The target was an Atu4866 domain-containing protein from Actinoplanes.

Target sequence: MRFHRHVDTTDLDAAGVPVGPWLSADGTVRLDIKTDGTYVGKVLGRKRPARGTYHLEDGVLTLDDDSGLHTPVTVRGDALEMAGHRLGRVAL

Starting minibinder sequence: SEEEREELIAEILLDIIIDLRNESPERREKIKERLIKKLKKEGFPSREFVEIFEEAAEKIGKVKEEDRKKALIEYIPWDIYIFLDALVRKILQ

A model of the two together, with the target as the first chain:
């Protein structure tokens, strides 16, 4: 164990899921990927957050929104690409 | 500005919805096919998006005209909203 303060988010968990908070560069799109298999998405200017589950198959992360939509997320090292937005990790 | 992007997104949504409400069945199918093709080009689940636009078109008639843009912004799933936001950002540059 280490004395370093380290954010509990990682680029990969055992299944390659990018757990943790992610944010676009201008702060308008936020995606929180949780260890319990759920996510919360927010976009500046809307009150209600998006919620749903996710699954990872063949290296593709898919967000399964409660609305029934499925949104692919590309994991590229320290960034996510989703719906034309590039998200970086939030430093805690 | 964020306000400028939100207004343009709302205008795009409302234009789609009005077209779907006011057109003949034949022309509505053409509009839907163009939307499906465009959404497929961008990699989105095009048929599911169009179904949500149709639901919105049916419900927007119950909303006061002055409130329709705000209602559409809140009604549309964030998946569609963030896609439109990315598109609008390219337009407004």
């Amino acid at each position: 164990m280490r004395f370093h303060r380290h954010v509990d988010t990682t680029d990969l968990d055992a299944a390659g899921v990018p757990v943790g908070p992610w944010l676009s560069a201008d702060g308008t799109v936020r995606l929180d990927i949780k260890t319990d298999g759920t996510y919360v998405g927010k976009v500046l200017g809307r009150k209600r957050p998006a919620r749903g589950t996710y699954h990872l198959e063949d290296g593709v992360l898919t967000l399964d929104d409660d609305s029934g939509l499925h949104t692919p997320v590309t994991v590229r090292g320290d960034a996510l690409e989703m719906a034309g937005h590039r998200l970086g990790r939030v430093a805690l | 500005s964020e306000e400028e992007r939100e207004e343009l997104i709302a205008e795009i949504l409302l234009d789609i919805i009005i077209d779907l409400r006011n057109e003949s069945p034949e022309r509505r199918e053409k509009i839907k096919e163009r939307l499906i093709k465009k959404l497929k080009k961008e990699g989105f689940p095009s048929r599911e998006f169009v179904e949500i636009f149709e639901e919105a078109a049916e419900k927007i008639g119950k909303v006061k005209e002055e409130d329709r843009k705000k209602a559409l912004i809140e009604y549309i799933p964030w998946d569609i909203y963030i896609f439109l936001d990315a598109l609008v950002r390219k337009i407004l540059q």

Nothing here was measured experimentally; all structures and effects on binding were predicted by computation.

The first mutant combined the binder substitutions Phe44Tyr and Arg89Asn. Its predicted affinity was lower than that of the starting design, which remained the incumbent. Phe44, in a loop, had rested against the target's Ala83, while Arg89, in helix 5, had formed a salt bridge with target Asp26 and a hydrogen bond to Thr28. Short, neutral asparagine cannot supply that charge pair, but the mutant could not be placed reliably on the target, so the cause remained uncertain.

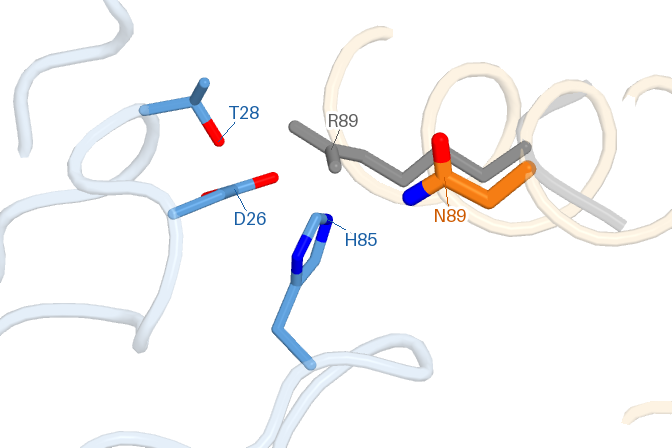
Arg89Asn beside target Asp26, Thr28 and His85, with the old side chain in gray, the new one in orange and target residues in blue. Only one of the repeated predictions is pictured each time, with dashes for its possible hydrogen bonds; the text goes by what most predictions agree on, which may be fewer bonds.

Glu6Ile and Phe49Tyr came next, and together they raised predicted affinity greatly. In helix 1, Glu6 had only grazed the target's Gly45, whereas isoleucine packed against both Leu44 and Gly45, a plausible gain from placing a nonpolar side chain beside a leucine. Tyr49, in helix 3, kept the contact with target Leu69. Elsewhere, binder Glu74 acquired contacts with target Arg46 and Lys47, including a hydrogen bond to the Lys47 backbone. Neither substitution could be credited alone, and both entered the new incumbent.

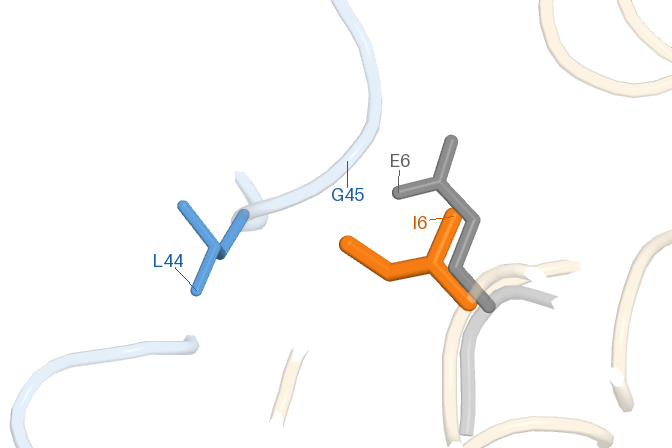
Glu6Ile beside target Leu44 and Gly45.

With Ile52Lys, Ile76Val and Asp79Pro, predicted affinity was about the same, and the incumbent stayed. Lys52, in helix 3, still lay against the target's Leu69 and also hydrogen-bonded to the backbone of Ser67. Val76 preserved a loop hydrogen bond to target Arg46, made through the binder's main chain. In helix 5, Pro79 removed a negative charge near target Asp65 but surrendered a hydrogen bond to Thr71. Gains and losses may have canceled.

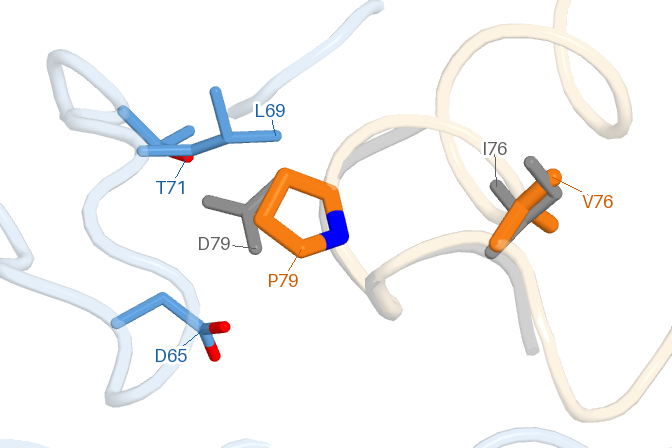
Asp79Pro and Ile76Val, with target Asp65, Leu69 and Thr71.

The combination of Ile52Lys, Arg68Gln and Ala86Ser was computed to be favorable. Lys52 again reached the target's Ser67 backbone while touching Leu69, as suits a side chain with a nonpolar stem and a polar tip. Ser86, in helix 5, retained alanine's packing against target Gly84 and His85 and added a hydrogen bond to the Ala83 backbone. Binder position 68 had no lasting contact in either form. The new hydrogen bonds may have outweighed packing lost by binder Ile6 and Phe44, and all three substitutions were carried forward.

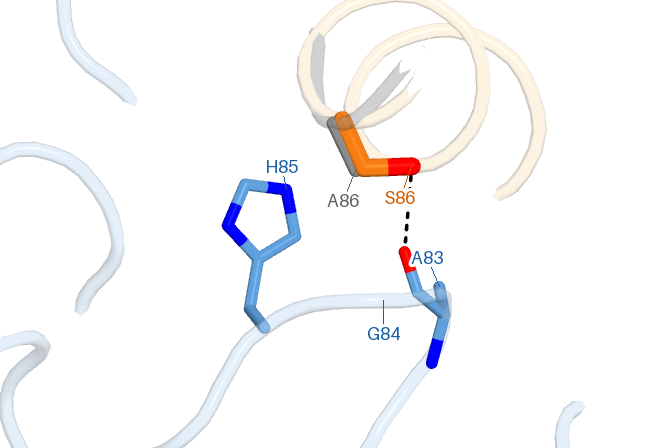
Ala86Ser beside target Ala83, Gly84 and His85.

Asp79Glu with Ser86Thr left predicted affinity essentially unchanged, and neither was adopted. The longer Glu79 kept the hydrogen bond to the target's Thr71 and no longer sat close to the like charge of Asp65. Thr86 exchanged serine's hydrogen bond to the target's Ala83 backbone for one to His85. These conservative changes appeared to rearrange contacts without net benefit.

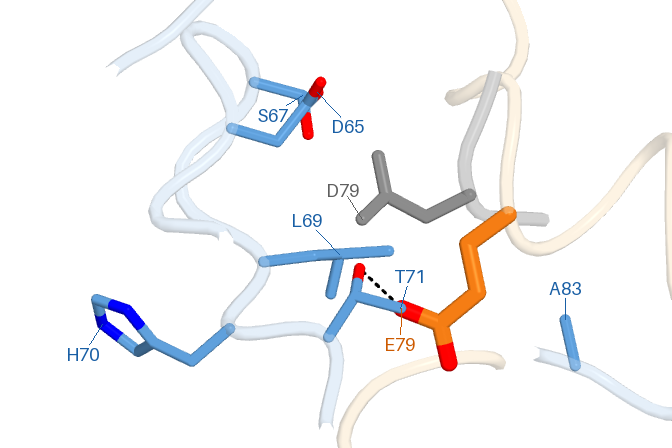
Asp79Glu, with target Asp65, Leu69, Thr71 and neighboring residues.

A mutant bearing Ser46Ala, Ile82Val and Asp85Met was expected to be a much weaker binder and was discarded. Binder Ser46 had made no steady contact. In helix 5, however, Ile82 had packed against the target's Val43, Met82 and Ala83, and Asp85 against His85. Valine may have underfilled that nonpolar site, and methionine removed a charge beside the histidine, but no dependable model of the complex emerged to test either idea.

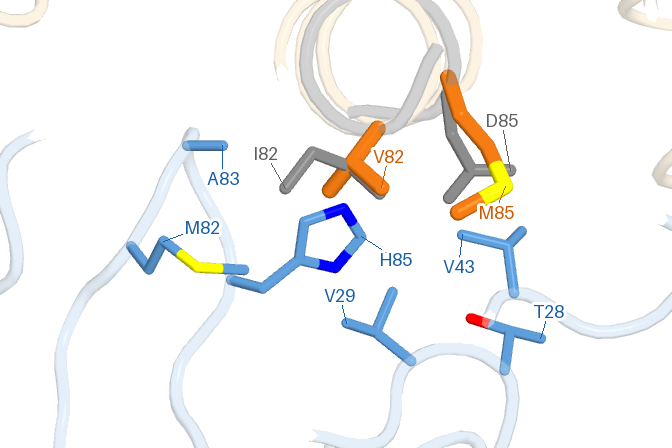
Ile82Val and Asp85Met, with target Val43, Met82, Ala83, His85 and nearby residues.

Pro77Asp and Ile80Ala were, as a pair, strongly disfavored by the calculation. Pro77, in the loop before helix 5, had lain against the target's Ser67 and Leu69, and Ile80 had also covered Leu69. A charged residue and a very small one would presumably cover this leucine poorly, although the mutant's position on the target was unresolved. The incumbent was retained.

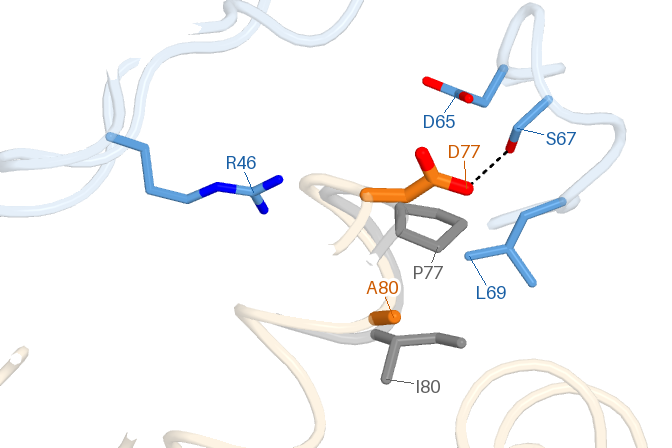
Pro77Asp and Ile80Ala, with target Arg46, Asp65, Ser67 and Leu69.

Lys52Gln, Ile73Glu and Glu74Gln together lowered predicted affinity sharply and were rejected. Besides replacing the lysine that reached the target's Ser67, they altered the part of helix 4 that held a basic target loop. Binder Ile73 had packed against Arg46 of that loop, and Glu74 had lain along Arg46 and Lys47, hydrogen-bonding to the backbone of Lys47 and Arg48. Disturbing this arrangement was a plausible cause, though the calculation gave no trustworthy binding geometry.

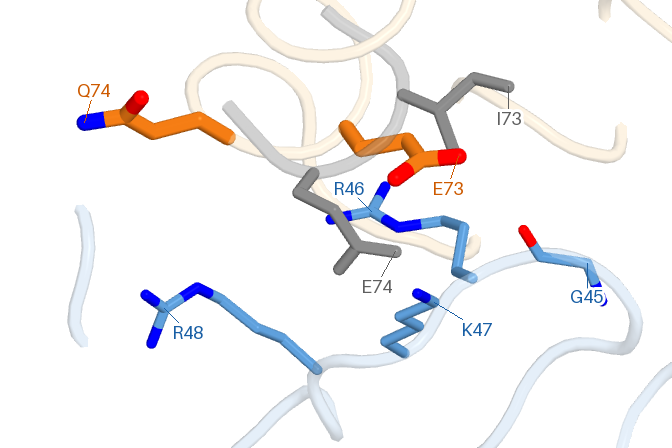
Glu74Gln and Ile73Glu beside target Gly45, Arg46, Lys47 and Arg48.

The pairing of Pro77Gly with Asp85Arg was expected to hurt binding greatly, so the incumbent stood. Glycine only brushed the target's Ser67 and Leu69, where the proline ring had packed, and it probably loosened the binder loop as well. Arg85 left target His85 and hydrogen-bonded to the Leu44 backbone instead. That new bond apparently did not offset the lost packing, which included contacts of binder Trp78 with target Val43 and Leu63.

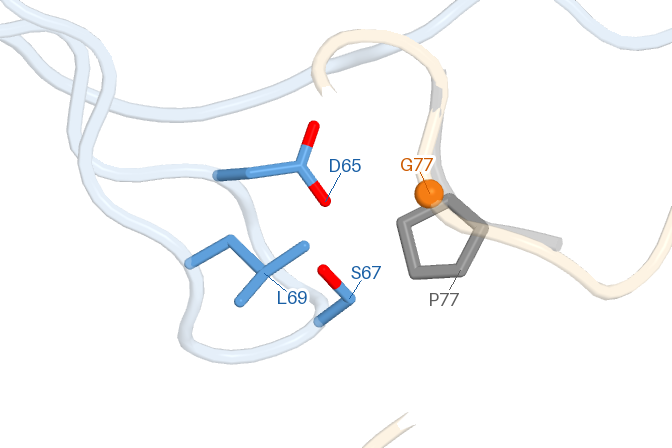
Pro77Gly, with target Asp65, Ser67 and Leu69.

For Glu74Asp, Ile76Val and Ile80Met, predicted affinity was far lower, and the mutant was set aside. Asp74 kept the charge of glutamate but made only glancing contact with the target's Arg46, Lys47 and Arg48, suggesting that length mattered. Met80 lost steady contact with target Leu69. Val76 kept its main-chain hydrogen bond and had already appeared in a neutral mutant, making it the least likely cause.

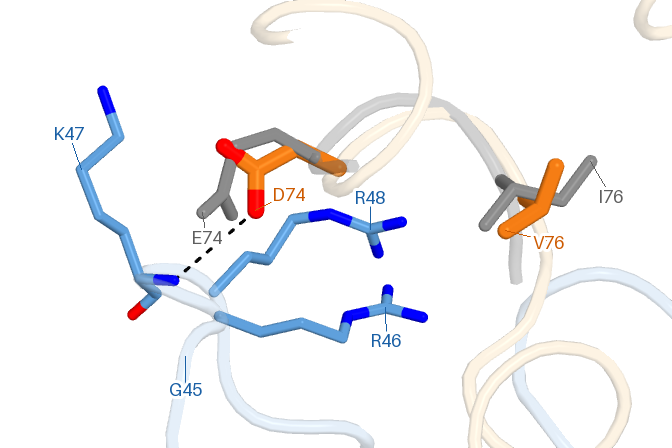
Glu74Asp and Ile76Val, with target Gly45, Arg46, Lys47 and Arg48.

Asp79Gln with Tyr81Thr was computed to be highly unfavorable and was not kept. Gln79 replaced the repulsion from the target's Asp65 with a hydrogen bond, although it lost the one to Thr71. Tyr81, in helix 5, had spanned target Val43 and Arg46 and hydrogen-bonded to the Leu44 backbone, whereas the much smaller threonine scarcely reached Val43. Since other replacements of Asp79 had been tolerated, loss of the aromatic ring was the likelier explanation.

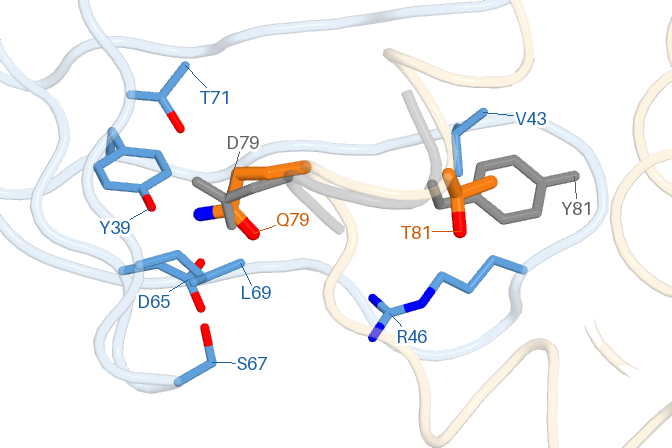
Asp79Gln and Tyr81Thr, with target Val43, Arg46, Asp65, Thr71 and surrounding residues.

When Glu74Gln was joined by Ile76Tyr, predicted affinity fell steeply, leaving the incumbent in place. Glutamine matches glutamate in length but should be a weaker acceptor for the backbone NH groups of the target's basic loop. Tyrosine added bulk where the binder's main chain had bonded to target Arg46. Both explanations were tentative because no reliable complex was obtained.

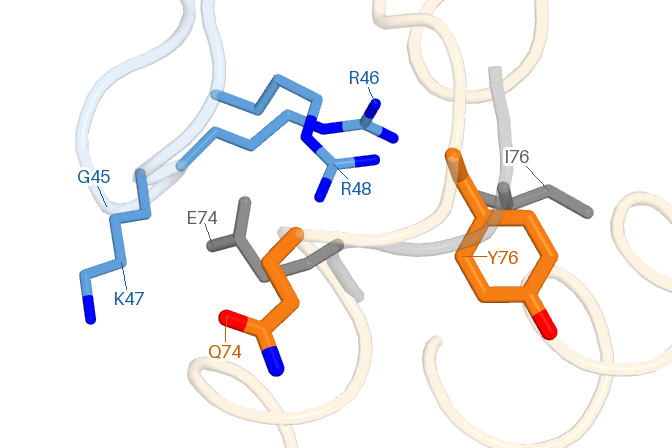
Glu74Gln and Ile76Tyr, with target Gly45, Arg46, Lys47 and Arg48.

Glu2Phe plus Glu74Thr gave an expected binder much weaker than the incumbent, and neither substitution was retained. Phe2, in helix 1, packed against the target's Leu44 as glutamate had. Thr74, by contrast, lost the hydrogen bonds to the backbone of target Lys47 and Arg48 and hardly met Arg46. The contacts thus pointed to binder position 74, where threonine offered neither reach nor charge.

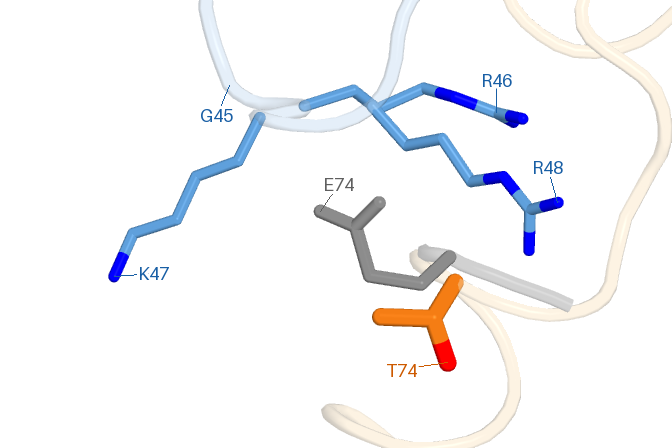
Glu74Thr beside target Gly45, Arg46, Lys47 and Arg48.

The calculation strongly disfavored Ile80Val with Asp85Pro, and the incumbent was unchanged. Valine shortened a side chain that had covered the target's Leu69. Proline replaced the partner of target His85 and, lacking a backbone NH, could have distorted helix 5, which carried much of the interface. With the binding mode undetermined, these effects could not be separated.

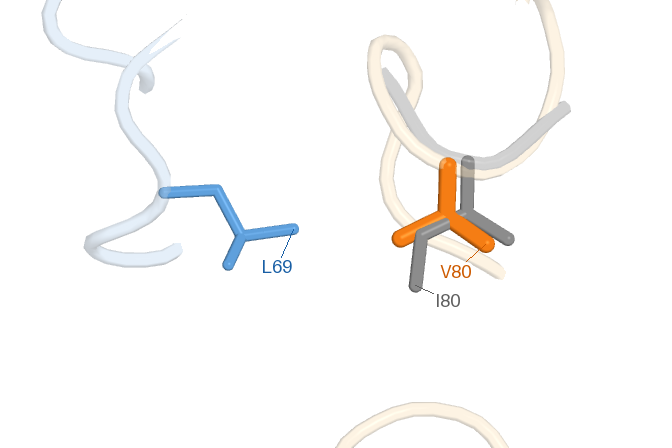
Ile80Val beside target Leu69.

Glu2Gln, Asp79Glu and Arg89His were together expected to hurt binding and were dropped. Gln2 maintained contact with the target's Leu44. Glu79 this time stayed near target Asp65 and made no hydrogen bond to Thr71. His89 lost both the salt bridge to target Asp26 and the hydrogen bond to Thr28, although binder Arg5 now paired with Asp26. Together with the earlier asparagine mutant, this suggested a preference for a long, positive side chain at binder position 89.

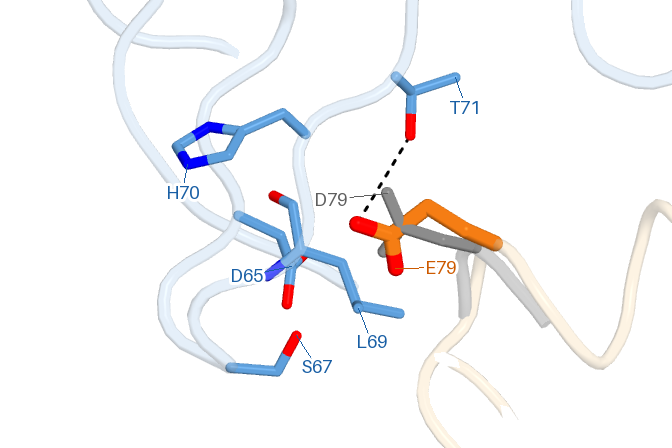
Asp79Glu, with target Asp65, Ser67, Leu69, His70 and Thr71.

Predicted affinity for the mutant carrying Glu74Gln and Asp85Gln was much lower, so it too was discarded. Each substitution neutralized a binder carboxylate, one beside the target's basic loop and the other beside its His85. No credible placement was found, but the outcome agreed with those of the earlier mutants at either position.

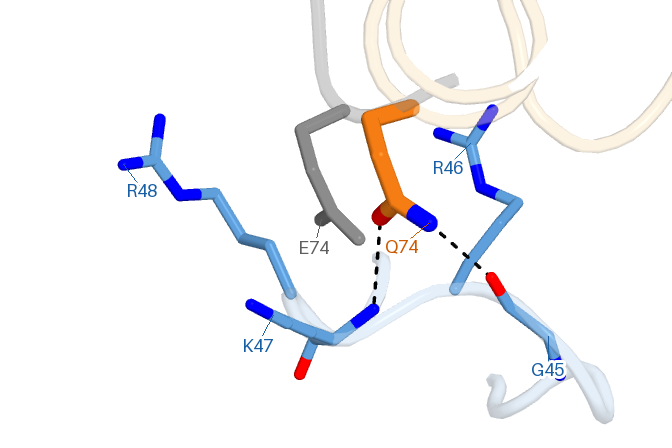
Glu74Gln beside target Gly45, Arg46, Lys47 and Arg48.

Tyr75Phe combined with Ile82Leu was favored by the calculation. Tyr75, in helix 4, had only skimmed the target's Arg48, and phenylalanine made no persistent contact. Leu82 kept the packing against target Val43 and Ala83 and the main-chain hydrogen bond to His85, while trading Met82 for packing against Val29 and His85. Binder Trp78 also shifted its contacts from target Val43 and Leu63 to Leu31 and Tyr39. Leucine, which branches farther from the backbone than isoleucine, may have fitted this nonpolar surface better, although it was not tested alone. Both substitutions passed into the new incumbent.

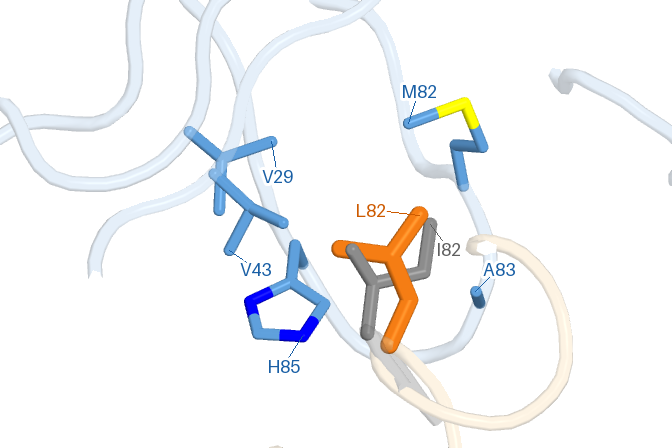
Ile82Leu among target Val29, Val43, Met82, Ala83 and His85.

Arg5Leu, Glu74Asp and Phe83Ile were jointly computed to be very unfavorable and were not adopted. Leu5 gave up a faint contact with the target's Thr28, and Ile83, in helix 5, still packed against target Ala83. Asp74 retained a hydrogen bond to the target's Lys47 backbone but lost the bonding to Arg48 and the packing along the loop. Once again, the shorter acid seemed unable to stand in for glutamate.

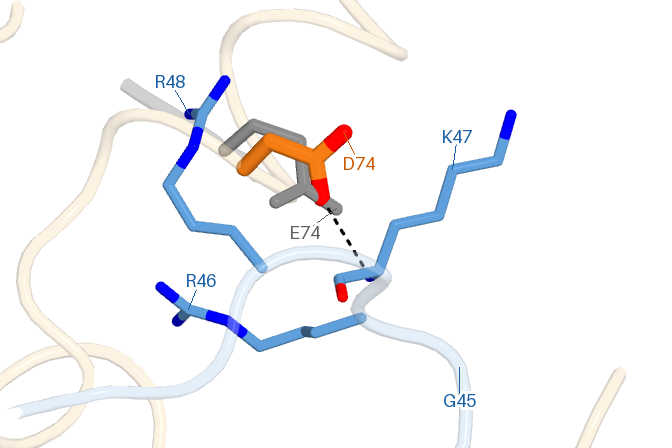
Glu74Asp beside target Gly45, Arg46, Lys47 and Arg48.

The best design overall therefore carried Glu6Ile, Phe49Tyr, Ile52Lys, Arg68Gln, Tyr75Phe, Ile82Leu and Ala86Ser. Its predicted affinity was far higher than that of the starting design, and its interface was modeled with confidence.

Final sequence: SEEERIELIAEILLDIIIDLRNESPERREKIKERLIKKLKKEGFPSREYVEKFEEAAEKIGKVKEEDQKKALIEFIPWDIYLFLDSLVRKILQ

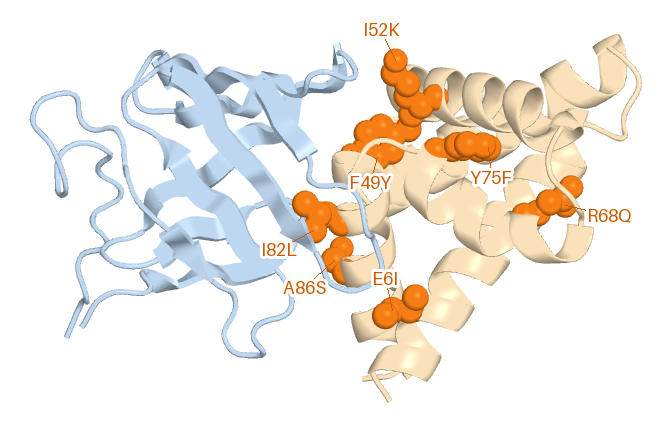
The whole final complex, with the target in pale blue, the binder in pale orange and side chains that differ from the start as orange spheres.

The predictions favored a binder that covered the target's nonpolar strand surface with large side chains from helix 5. Binder Trp78, which was never varied, lay against target Leu31, Tyr39, Gly41, Ala50 and Met82. Beside it, the preferred residues were tyrosine at binder position 81, over target Val43 and Arg46, and leucine at 82, against target Val29, Val43 and Ala83. Binder Tyr49, Lys52, Pro77 and Ile80 gathered around target Leu69, while nonpolar Ile6 covered target Leu44 and Gly45.

Around this core, the calculations favored glutamate at binder position 74 for the backbone of target Lys47 and Arg48, aspartate at 85 beside target His85, and arginine at 89 for target Asp26 and Thr28. Positions 79 and 86 tolerated some variation, and relieving the repulsion from target Asp65 brought no evident gain. Because substitutions were always made in groups, these preferences were inferences. On that evidence, the changes to avoid were shortening or neutralizing binder Glu74, replacing Pro77, Ile80, Asp85 or Arg89, and shrinking Tyr81 or the nonpolar side chain at position 82.